Antibody Fv design against ALG13 from Cacopsylla melanoneura

The starting design was an antibody Fv seated on a mostly loop-built surface of the UDP-N-acetylglucosamine transferase subunit ALG13. All structures and binding outcomes here were computed, and none came from an assay.

Target sequence: MKIERGATPLFACNLQPWYLKKKTHEIKDFKMALSQVLVTVGTTNFDDLIDKTQSDEVLQILKSKGCKKLIIQFGNGQIEPHVKHNSDDFTVDSYDYKSSLADDIKSSDLVISHAGAGTSLEVLEAGKLLVTVVNESLMDNHQLELAKKFYEQGYSLYCVPNDLPVTLKSLTPTKIKQLKPFPPSSTYKFNDYLENVLGFSQIK

Starting design: VH: EVQLQQSGAELVRAGSSVKMSCKASGYTFTDYYMNWVKQRPGQGLEWIGYIRPDNDITKYNEKFKGKTTLTVDKSSSTAYMQLRSLTSEDSAVYFCARRPINTTVYGMDYWGQGTTLTVSS VL: DIQMTQTTSSLSASLGDRVTISCRASQDIKDVLNWYQQKPDGTVSLLIYYADELQSGVPSRFSGSGSGTDYSLTISNLEQEDIATYFCQQHYYGPLTFGGGTKLEIK

A model of the two together, with the target as the first chain:
């Protein structure tokens, strides 16, 4: 995955990589605002991510990146988001479930996600910046394998909850430009991609 | 005006089941979790669980799983709690209490008047 | 489960007094602590949420404080209508749990 001009077929699929949009108009304005951020855990219980996300440290980093709205989808966890003081410039919304994440992914500039395969692919296919967070308490750590492979291929960053602040700080405009656009879904099949990345036996 | 009107007192036999109701008015029913809370003398307050009326998602205190079923009827803005296999330990006052979804108010901000359940042997 | 402890089960005070009711959590609950008032007729009302936020319509003589594991409710000019039992409740980590209550009586 090394051909930069391969991004042109991606745009035929109704999606624009965030990288290409920034080359057209606002090149002189180096303010790369991550105006809306989605945190999602899917249907899982990932209390450590929910707790870390709403810490003062993470909230201040997000604000410094231009974040105006944070959406926390907290799933089946025991911790619900409790941001004590919203301001006129920064709001936190939360919910346990919606029928679909698609609208919230589409409206977000950054998605911070548990390392679920389906969610990760949905975010990358939408052309959105992805940070995956690995749940170290899981018995089967296939999430780490997937997150690491996406990172090695240049598509996304990954971390554990305690490293989320430093990982978010590293999202400079330079770092974001180094990330590769994910190929459109028309160029691969979901199960075949997972088998290539994770080494599973193919089941169709 | 917000109202949570609970069904009347119940006297039931051990081993049976009971279903009590909580009728909401004066607000948008689907904007609030409906919680249920048990109060026994000397045991204080225990959270039973909640139901989210817009999608029927429930969460139970593990102590009450298997004992309790929470349901709603959106068309009548009514929440229900069924208790099964009743024992004397189930004799208590039961409250419904709403809690806002997606807001900065994180408490149960309005409570019903309570339903007294007495289980006889 | 997070245990919530109100070591004072009953408390007597005079009208006009300043009264403090204590609540301790078995672990840090990140200020996600509510206070409820139950009147003698059984009516329950939310007073304070998120440790120190006053619920709409609650008189300003009520205030909450504390952090970590130690929290307090203060009534700063005790009135006859404040005869009630006061419960703390945490919502940081499920299941939601309540303190045992503090019954307030006026001499």
């Amino acid at each position: 995955m090394k051909i930069e001009r391969g991004a042109t077929p991606l745009f035929a699929c109704n999606l624009q990589p965030w990288y290409l949009k920034k080359k057209t108009h606002e090149i002189k304005d180096f303010k790369m605002a991550l105006s809306q951020v989605l945190v999602t855990v899917g249907t899982t219980n990932f209390d450590d991510l929910i707790d870390k996300t709403q810490s003062d440290e993470v909230l201040q980093i997000l604000k410094s990146k231009g974040c105006k709205k944070l959406i926390i989808q907290f799933g089946n966890g025991q911790i619900e988001p409790h941001v004590k003081h919203n301001s006129d410039d920064f709001t936190v919304d939360s919910y346990d479930y919606k029928s679909s994440l698609a609208d919230d992914i589409k409206s977000s500039d950054l998605v911070i996600s548990h390392a679920g395969a389906g969610t990760s692919l949905e975010v990358l296919e939408a052309g959105k910046l992805l940070v995956t967070v690995v749940n170290e308490s899981l018995m089967d750590n296939h999430q780490l394998e997937l997150a690491k492979k996406f990172y090695e291929q240049g598509y996304s960053l990954y971390c554990v909850p305690n490293d989320l602040p430093v990982t978010l700080k590293s999202l400079t405009p330079t770092k974001i430009k180094q990330l590769k656009p994910f190929p459109p879904s028309s160029t691969y099949k979901f199960n075949d991609y997972l088998e290539n990345v994770l080494g599973f036996s193919q089941i169709k | 005006e917000v109202q949570l009107q609970q069904s009347g007192a119940e006297l039931v036999r051990a081993g049976s089941s009971v279903k009590m109701s909580c009728k909401a008015s004066g607000y948008t029913f689907t904007d609030y979790y409906m919680n249920w809370v048990k109060q026994r003398p000397g045991q204080g307050l225990e959270w039973i669980g909640y139901i989210r009326p817009d999608n029927d998602i429930t969460k139970y205190n593990e102590k009450f799983k298997g004992k309790t079923t929470l349901t709603v009827d959106k068309s009548s803005s009514t929440a229900y709690m069924q208790l099964r296999s009743l024992t004397s330990e189930d004799s208590a006052v039961y409250f419904c209490a709403r809690r806002p979804i997606n807001t900065t108010v994180y408490g149960m901000d309005y409570w019903g008047q309570g339903t007294t359940l007495t289980v006889s042997s | 489960d997070i245990q919530m402890t109100q070591t004072t089960s009953s408390l007597s005070a005079s009208l006009g007094d300043r009264v403090t009711i204590s609540c301790r959590a078995s672990q840090d609950i990140k200020d996600v602590l509510n206070w409820y008032q139950q009147k003698p007729d059984g009516t329950v009302s939310l007073l304070i949420y998120y440790a120190d936020e006053l619920q709409s319509g609650v008189p300003s003589r009520f205030s909450g404080s504390g952090s970590g594991t130690d929290y307090s409710l203060t009534i700063s000019n005790l009135e006859q209508e404040d005869i009630a039992t006061y419960f703390c409740q945490q919502h940081y980590y499920g299941p939601l749990t309540f303190g045992g209550g503090t019954k307030l009586e006026i001499k």

Binder residues are marked HC (heavy chain) or LC (light chain), and unmarked residues are the target's. Numbering is sequential along each chain, not by an antibody scheme.

On the heavy side, HC R52 and HC R99 formed salt bridges with D96 and E80, HC I57 rested on Y97, and HC K59 hydrogen-bonded to the G77 backbone. On the light side, LC V32 and LC Y50 lay against H82, and LC D52 paired with K84. In CDR-L3, LC Y92 hydrogen-bonded to helical D51, LC Y93 covered Q78 and I79, and LC G94 made a backbone hydrogen bond with Q78.

Trial 1. The swaps were HC R52K, LC Y92L and LC Y93F, at residues that had held D96, D51 and the Q78–I79 pair, respectively. In simulations of the complex, the variant was predicted to bind far less favorably than the running best, still the starting design. No reliable pose emerged. Leucine cannot replace tyrosine's hydrogen bond to D51, a possible cause, though the swaps could not be separated.

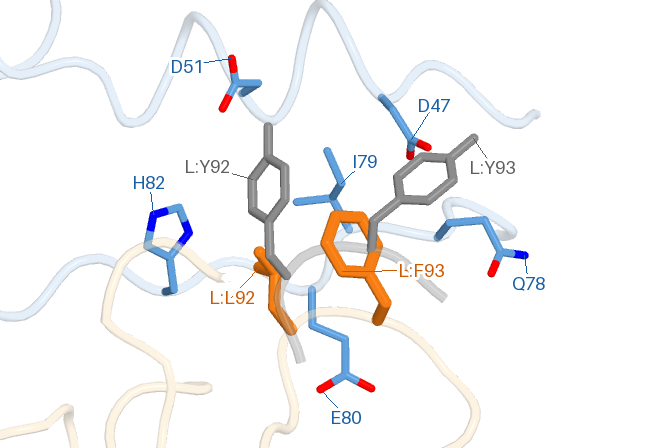
LC Y92L and LC Y93F near target D51, Q78 and I79, with old side chains gray, new ones orange and target residues blue. In every panel, a dashed line is a polar contact in that particular model; some don't hold up in repeat predictions, and the text doesn't count them.

Trial 2. HC R99N replaced the arginine paired with E80, HC Y106K a tyrosine without steady contact, and LC E53S a glutamate that grazed K84. For this set, predicted binding was far lower. The model could not place the binder with confidence. Asparagine is short and neutral, so giving up the E80 salt bridge may have been costly.

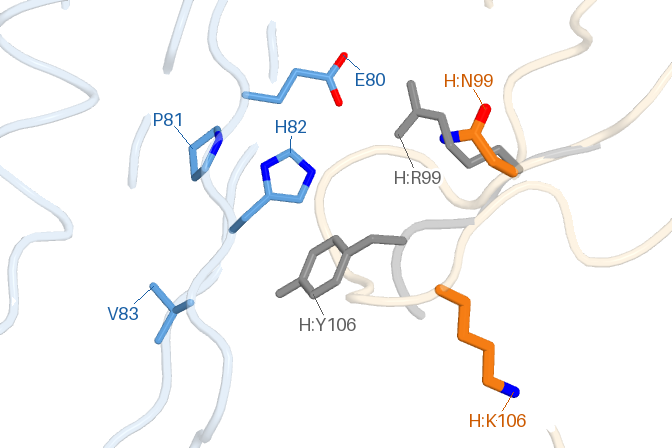
HC R99N and HC Y106K, overlaid on the earlier pose, near target E80, P81 and H82.

Trial 3. LC Y50H, LC E53T and LC G94H came together. The tyrosine had lain against H82 and K84 and bonded to both backbones, the glutamate had grazed K84, and the glycine had bonded to Q78. Predicted binding was essentially unaffected, and the running best stood. LC H50 kept only the H82 backbone bond, while LC T53 gained a hydrogen bond to K84 and LC H94 one to E80. HC R52 lost its packing against D96, so gains and losses may have canceled.

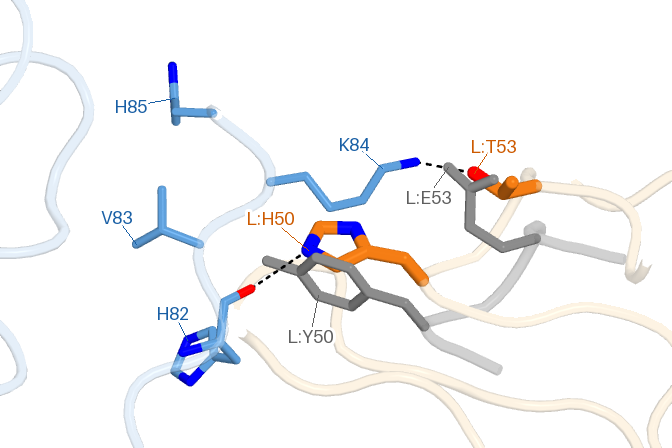
LC Y50H and LC E53T beside target H82, V83, K84 and H85.

Trial 4. HC Y50K, at a CDR-H2 tyrosine that had only brushed E80 and D96, joined LC Y50H over H82 and K84 and LC Y93F over Q78 and I79. The variant's predicted affinity was higher, and it became the running best. HC K50 formed a salt bridge with E80, LC F93 kept the tyrosine's packing, and LC H50 behaved as before. A second positive charge at E80 was the likeliest benefit, although it was not tested alone.

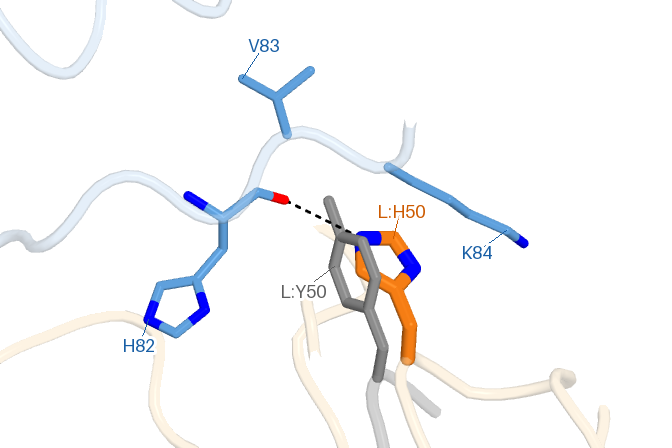
LC Y50H beside target H82, V83 and K84.

Trial 5. The swaps were HC T103Y and HC V105Q in CDR-H3, plus LC K30N. The threonine had skimmed P81 to V83 and S94, the valine had rested against H82 and V83, and the lysine had paired with D51. The change hurt predicted binding and was dropped. HC Y103 and HC Q105 made only glancing contact, and LC N30 nothing steady. New contacts from HC T104 to F74 and S94 apparently did not offset the lost packing and salt bridge.

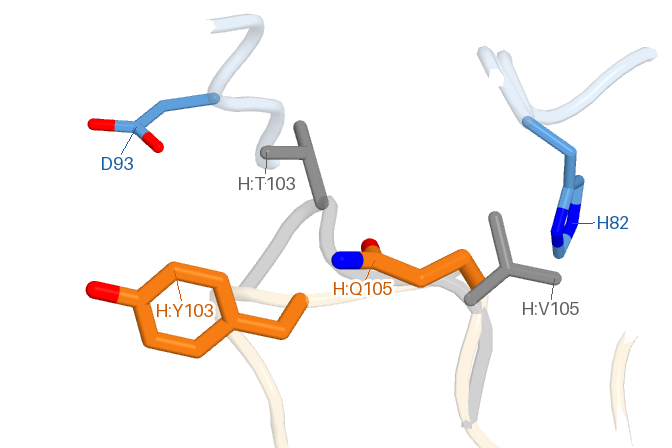
HC T103Y and HC V105Q near target H82 and D93, with the old binder overlaid on the new pose.

Trial 6. HC Y33F and HC T103S altered residues in light contact, the first with F74 and D96, the second with P81 to V83 and S94. LC G94K altered the glycine bonded to Q78. After these swaps, the modelled complex formed less readily. Yet HC F33 settled against D96, and LC K94 added an E80 salt bridge and a bond to the G77 backbone, which HC K59 gave up for N76. HC S103 only brushed S94. The contacts did not explain the decline.

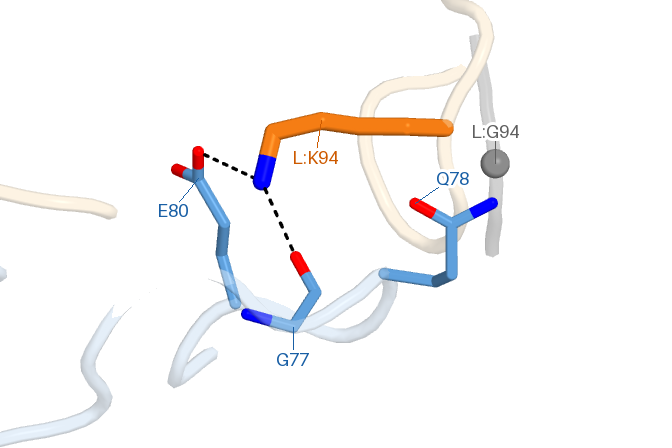
LC G94K beside target G77, Q78 and E80.

Trial 7. HC R52N replaced the arginine paired with D96, HC I57F the isoleucine on Y97, and LC H50W the histidine touching H82 and K84. This variant was predicted to bind more favorably and became the running best. HC N52 and its neighbor HC N55 both hydrogen-bonded to D96. HC F57 spread across N76, D96 and Y97, and LC W50 across H82, V83 and K84. Broader rings probably buried more loop surface, while neutral donors seemed sufficient for D96.

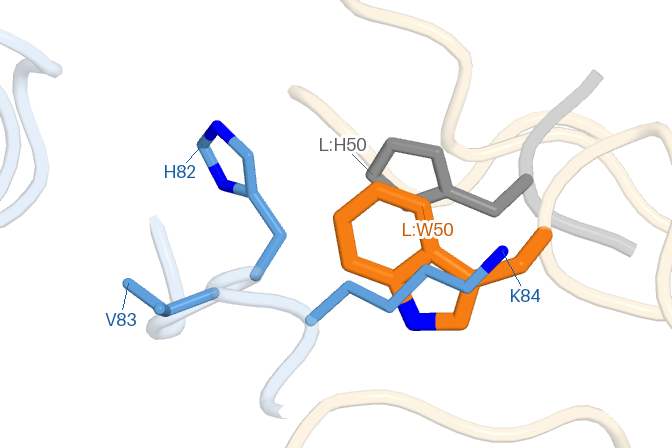
LC H50W beside target H82, V83 and K84.

Trial 8. HC R99K and LC D52E kept the charges of residues paired with E80 and K84. LC Y92I replaced the tyrosine that bonded to D51 and leaned on H82. For this trio, computed binding was far lower. No dependable pose was found. Isoleucine lacks both ring and hydroxyl, making it a suspect, though altered reach at either salt bridge could also have mattered.

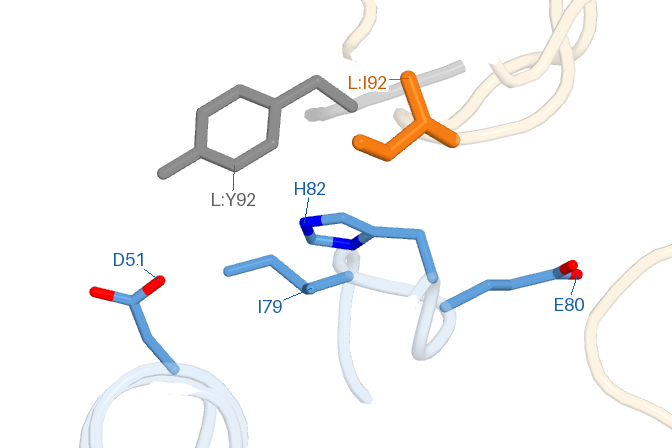
LC Y92I near target D51, I79, E80 and H82.

Trial 9. HC R99K, at the E80 salt bridge, was combined with LC Y92D, at the D51 and H82 contact, and LC G94R, at the Q78 backbone bond. Predicted binding suffered badly, and the pose was again uncertain. An aspartate facing D51 would be expected to repel it. Still, trials 8 and 9 shared both HC R99K and the loss of LC Y92, leaving the cause open.

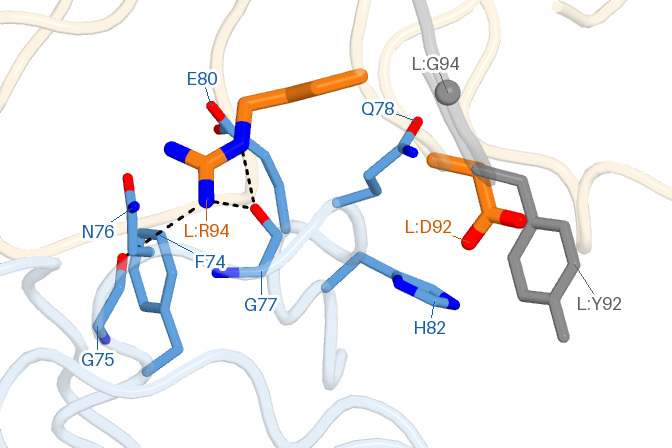
LC G94R and LC Y92D near target G77, Q78, E80 and H82.

Trial 10. HC R99K, HC V105Q and HC Y106P all lay in CDR-H3. The arginine had paired with E80, the valine had touched E80 and H82 and bonded to the P81 backbone, and the tyrosine had no steady partner. Predicted affinity was higher, making this the running best. HC K99 kept the salt bridge, pressed against E80 and H82, and hydrogen-bonded to H82. HC P106 also met H82, while HC Q105 only grazed it. HC T103 gained a backbone bond with V83, so proline may have helped shape the loop. The lysine's fit here shifted suspicion for trials 8 and 9 toward LC position 92.

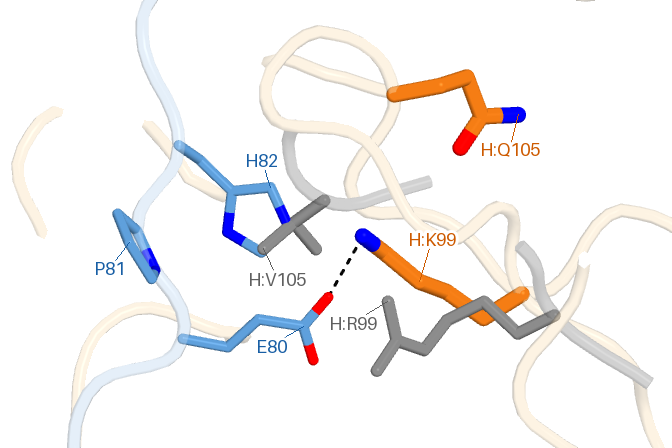
HC R99K and HC V105Q beside target E80, P81 and H82.

Trial 11. HC P106Q, LC H91S and LC F93L removed three rings. The proline had rested on H82, the histidine had bonded to E80 and H82, and the phenylalanine had covered D47, Q78 and I79. The change hurt modelled binding. HC Q106 bonded to the P81 backbone, but LC S91 scarcely reached E80, LC L93 lost D47, and HC K99 lost its H82 bond. A looser fit around E80 and H82 was a plausible cause.

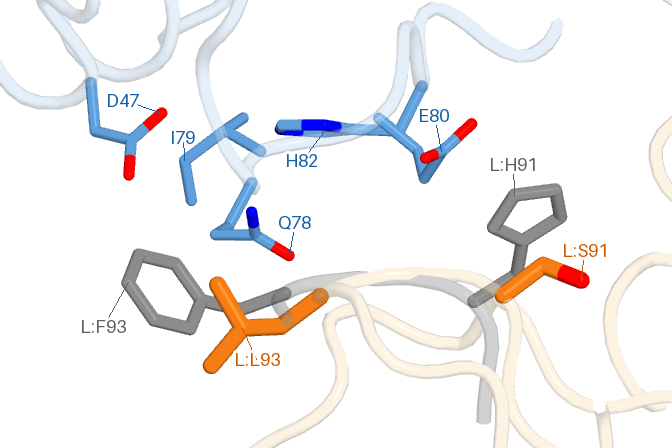
LC F93L and LC H91S near target D47, Q78, I79, E80 and H82.

Trial 12. HC N102T and HC T104I changed residues that had skimmed the stretch from E80 to V83, and LC Y92L changed the tyrosine holding D51. The modelled complex then formed far less readily. HC I104 reached H85, but HC T102 and LC L92 made only faint contact, and LC F93 slipped off D47 and Q78. This suggested that the tyrosine both anchored D51 and positioned its neighbor.

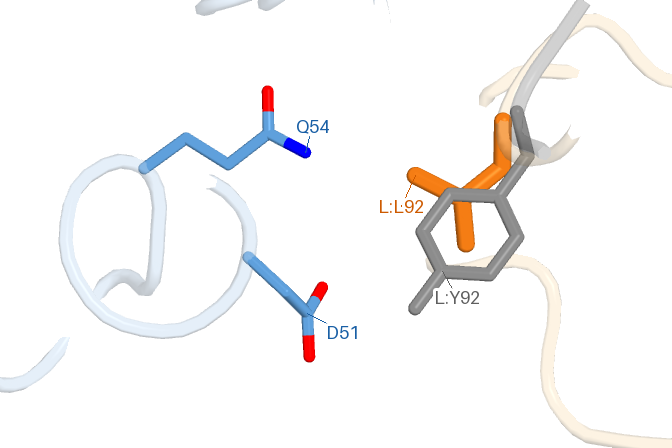
LC Y92L near target D51 and Q54.

Trial 13. HC F57Y added a hydroxyl to the ring on G75 and D96, HC K99R reverted the lysine engaging E80 and H82, and LC F93L replaced the ring over D47, Q78 and I79. The variant was predicted to bind less favorably than the running best. HC Y57 bonded to the G75 backbone, but HC R99 kept only the salt bridge, LC L93 missed D47, and HC T103 lost its V83 bond. Lysine may have suited this CDR-H3 better than bulkier arginine.

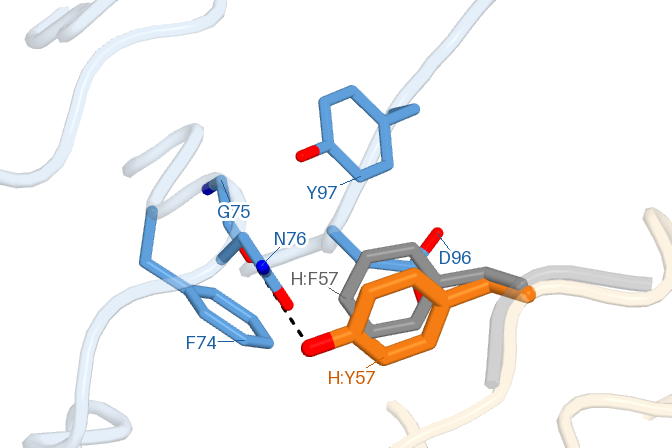
HC F57Y among target G75, N76, D96 and Y97.

Trial 14. HC N52I replaced a hydrogen-bond donor to D96, while LC D52V and LC E53D changed two acids paired with K84. For these swaps, predicted binding was lower. LC D53 kept its salt bridge, but LC V52 hardly met K84. HC I52 lay against D96 without bonding, and HC N55 lost its bond there too. Although HC K50 gained a salt bridge to D96, nonpolar side chains seemed poor partners for these charged residues.

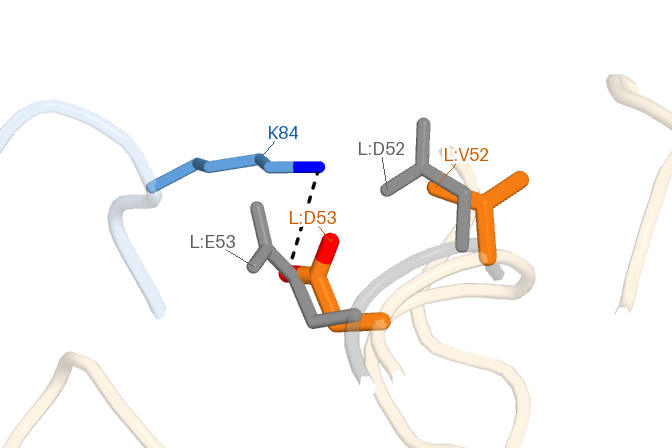
LC E53D and LC D52V beside target K84.

Trial 15. The swaps were HC N55R, LC F93L and LC G94R. The asparagine had bonded to D96 and the Y97 backbone, the phenylalanine had covered D47, Q78 and I79, and the glycine had bonded to Q78. Computed binding suffered. HC R55 merely brushed Y97 and K98, HC Y33 and HC N52 lost their D96 bonds, and LC L93 again missed D47. New salt bridges, including LC R94 to E80, apparently could not make up for these losses.

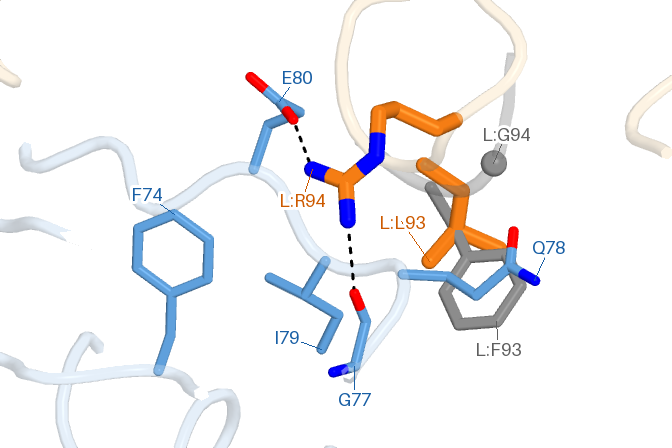
LC G94R and LC F93L near target G77, Q78, I79 and E80, with the old binder overlaid on the new pose.

Trial 16. HC N55Y, HC K99Y and LC F93S replaced the donor to D96 and Y97, the lysine at E80 and H82, and the ring over D47, Q78 and I79. The variant's predicted affinity was far lower. HC Y55 lay along Y97 to S99 without bonding to D96, HC Y99 offered E80 only a neutral hydrogen bond, and LC S93 made little contact. Weakening three anchors at once probably explained the size of the drop.

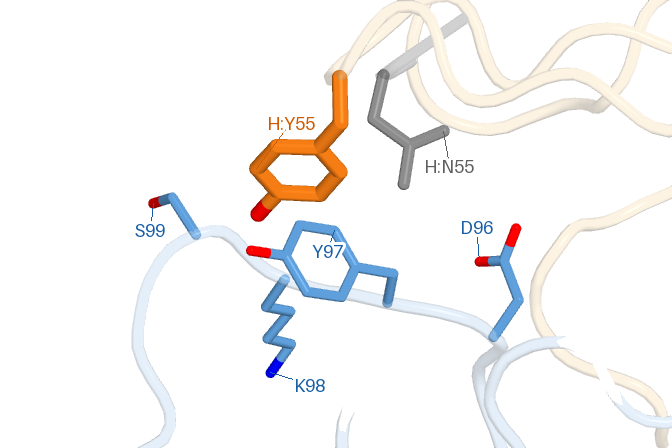
HC N55Y near target D96, Y97, K98 and S99.

The overall best was the trial 10 design, predicted to bind far better than the start, with a confidently modelled interface. It carried HC Y50K, HC R52N, HC I57F, HC R99K, HC V105Q, HC Y106P, LC Y50W and LC Y93F.

Final design: VH: EVQLQQSGAELVRAGSSVKMSCKASGYTFTDYYMNWVKQRPGQGLEWIGKINPDNDFTKYNEKFKGKTTLTVDKSSSTAYMQLRSLTSEDSAVYFCARKPINTTQPGMDYWGQGTTLTVSS VL: DIQMTQTTSSLSASLGDRVTISCRASQDIKDVLNWYQQKPDGTVSLLIYWADELQSGVPSRFSGSGSGTDYSLTISNLEQEDIATYFCQQHYFGPLTFGGGTKLEIK

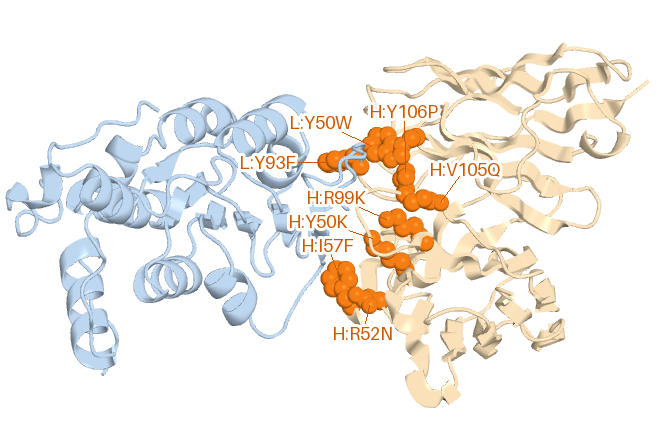
The whole final complex, with the target pale blue, the binder pale orange and side chains that differ from the start as orange spheres.

Swaps always came in groups, so preferences at single positions remained inferences. The predictions favored a close fit around E80 and H82, with lysines at HC 50 and HC 99 meeting the acid, supported by LC H91, HC P106 and the backbone bond from HC T103 to V83. D96 suited neutral donors at HC Y33, HC N52 and HC N55, while K84 suited acids at LC 52 and LC 53. Aromatic rings were favored at HC 57 over G75 and D96, at LC 50 over H82 to K84, and at LC 93 over D47, Q78 and I79.

The clearest thing to avoid was replacing LC Y92, the partner of D51, since every variant that did so was predicted to bind far worse. The predictions also disfavored variants with an uncharged residue at HC 99, a nonaromatic one at LC 93, or lysine or arginine in place of LC G94, even where that added a salt bridge.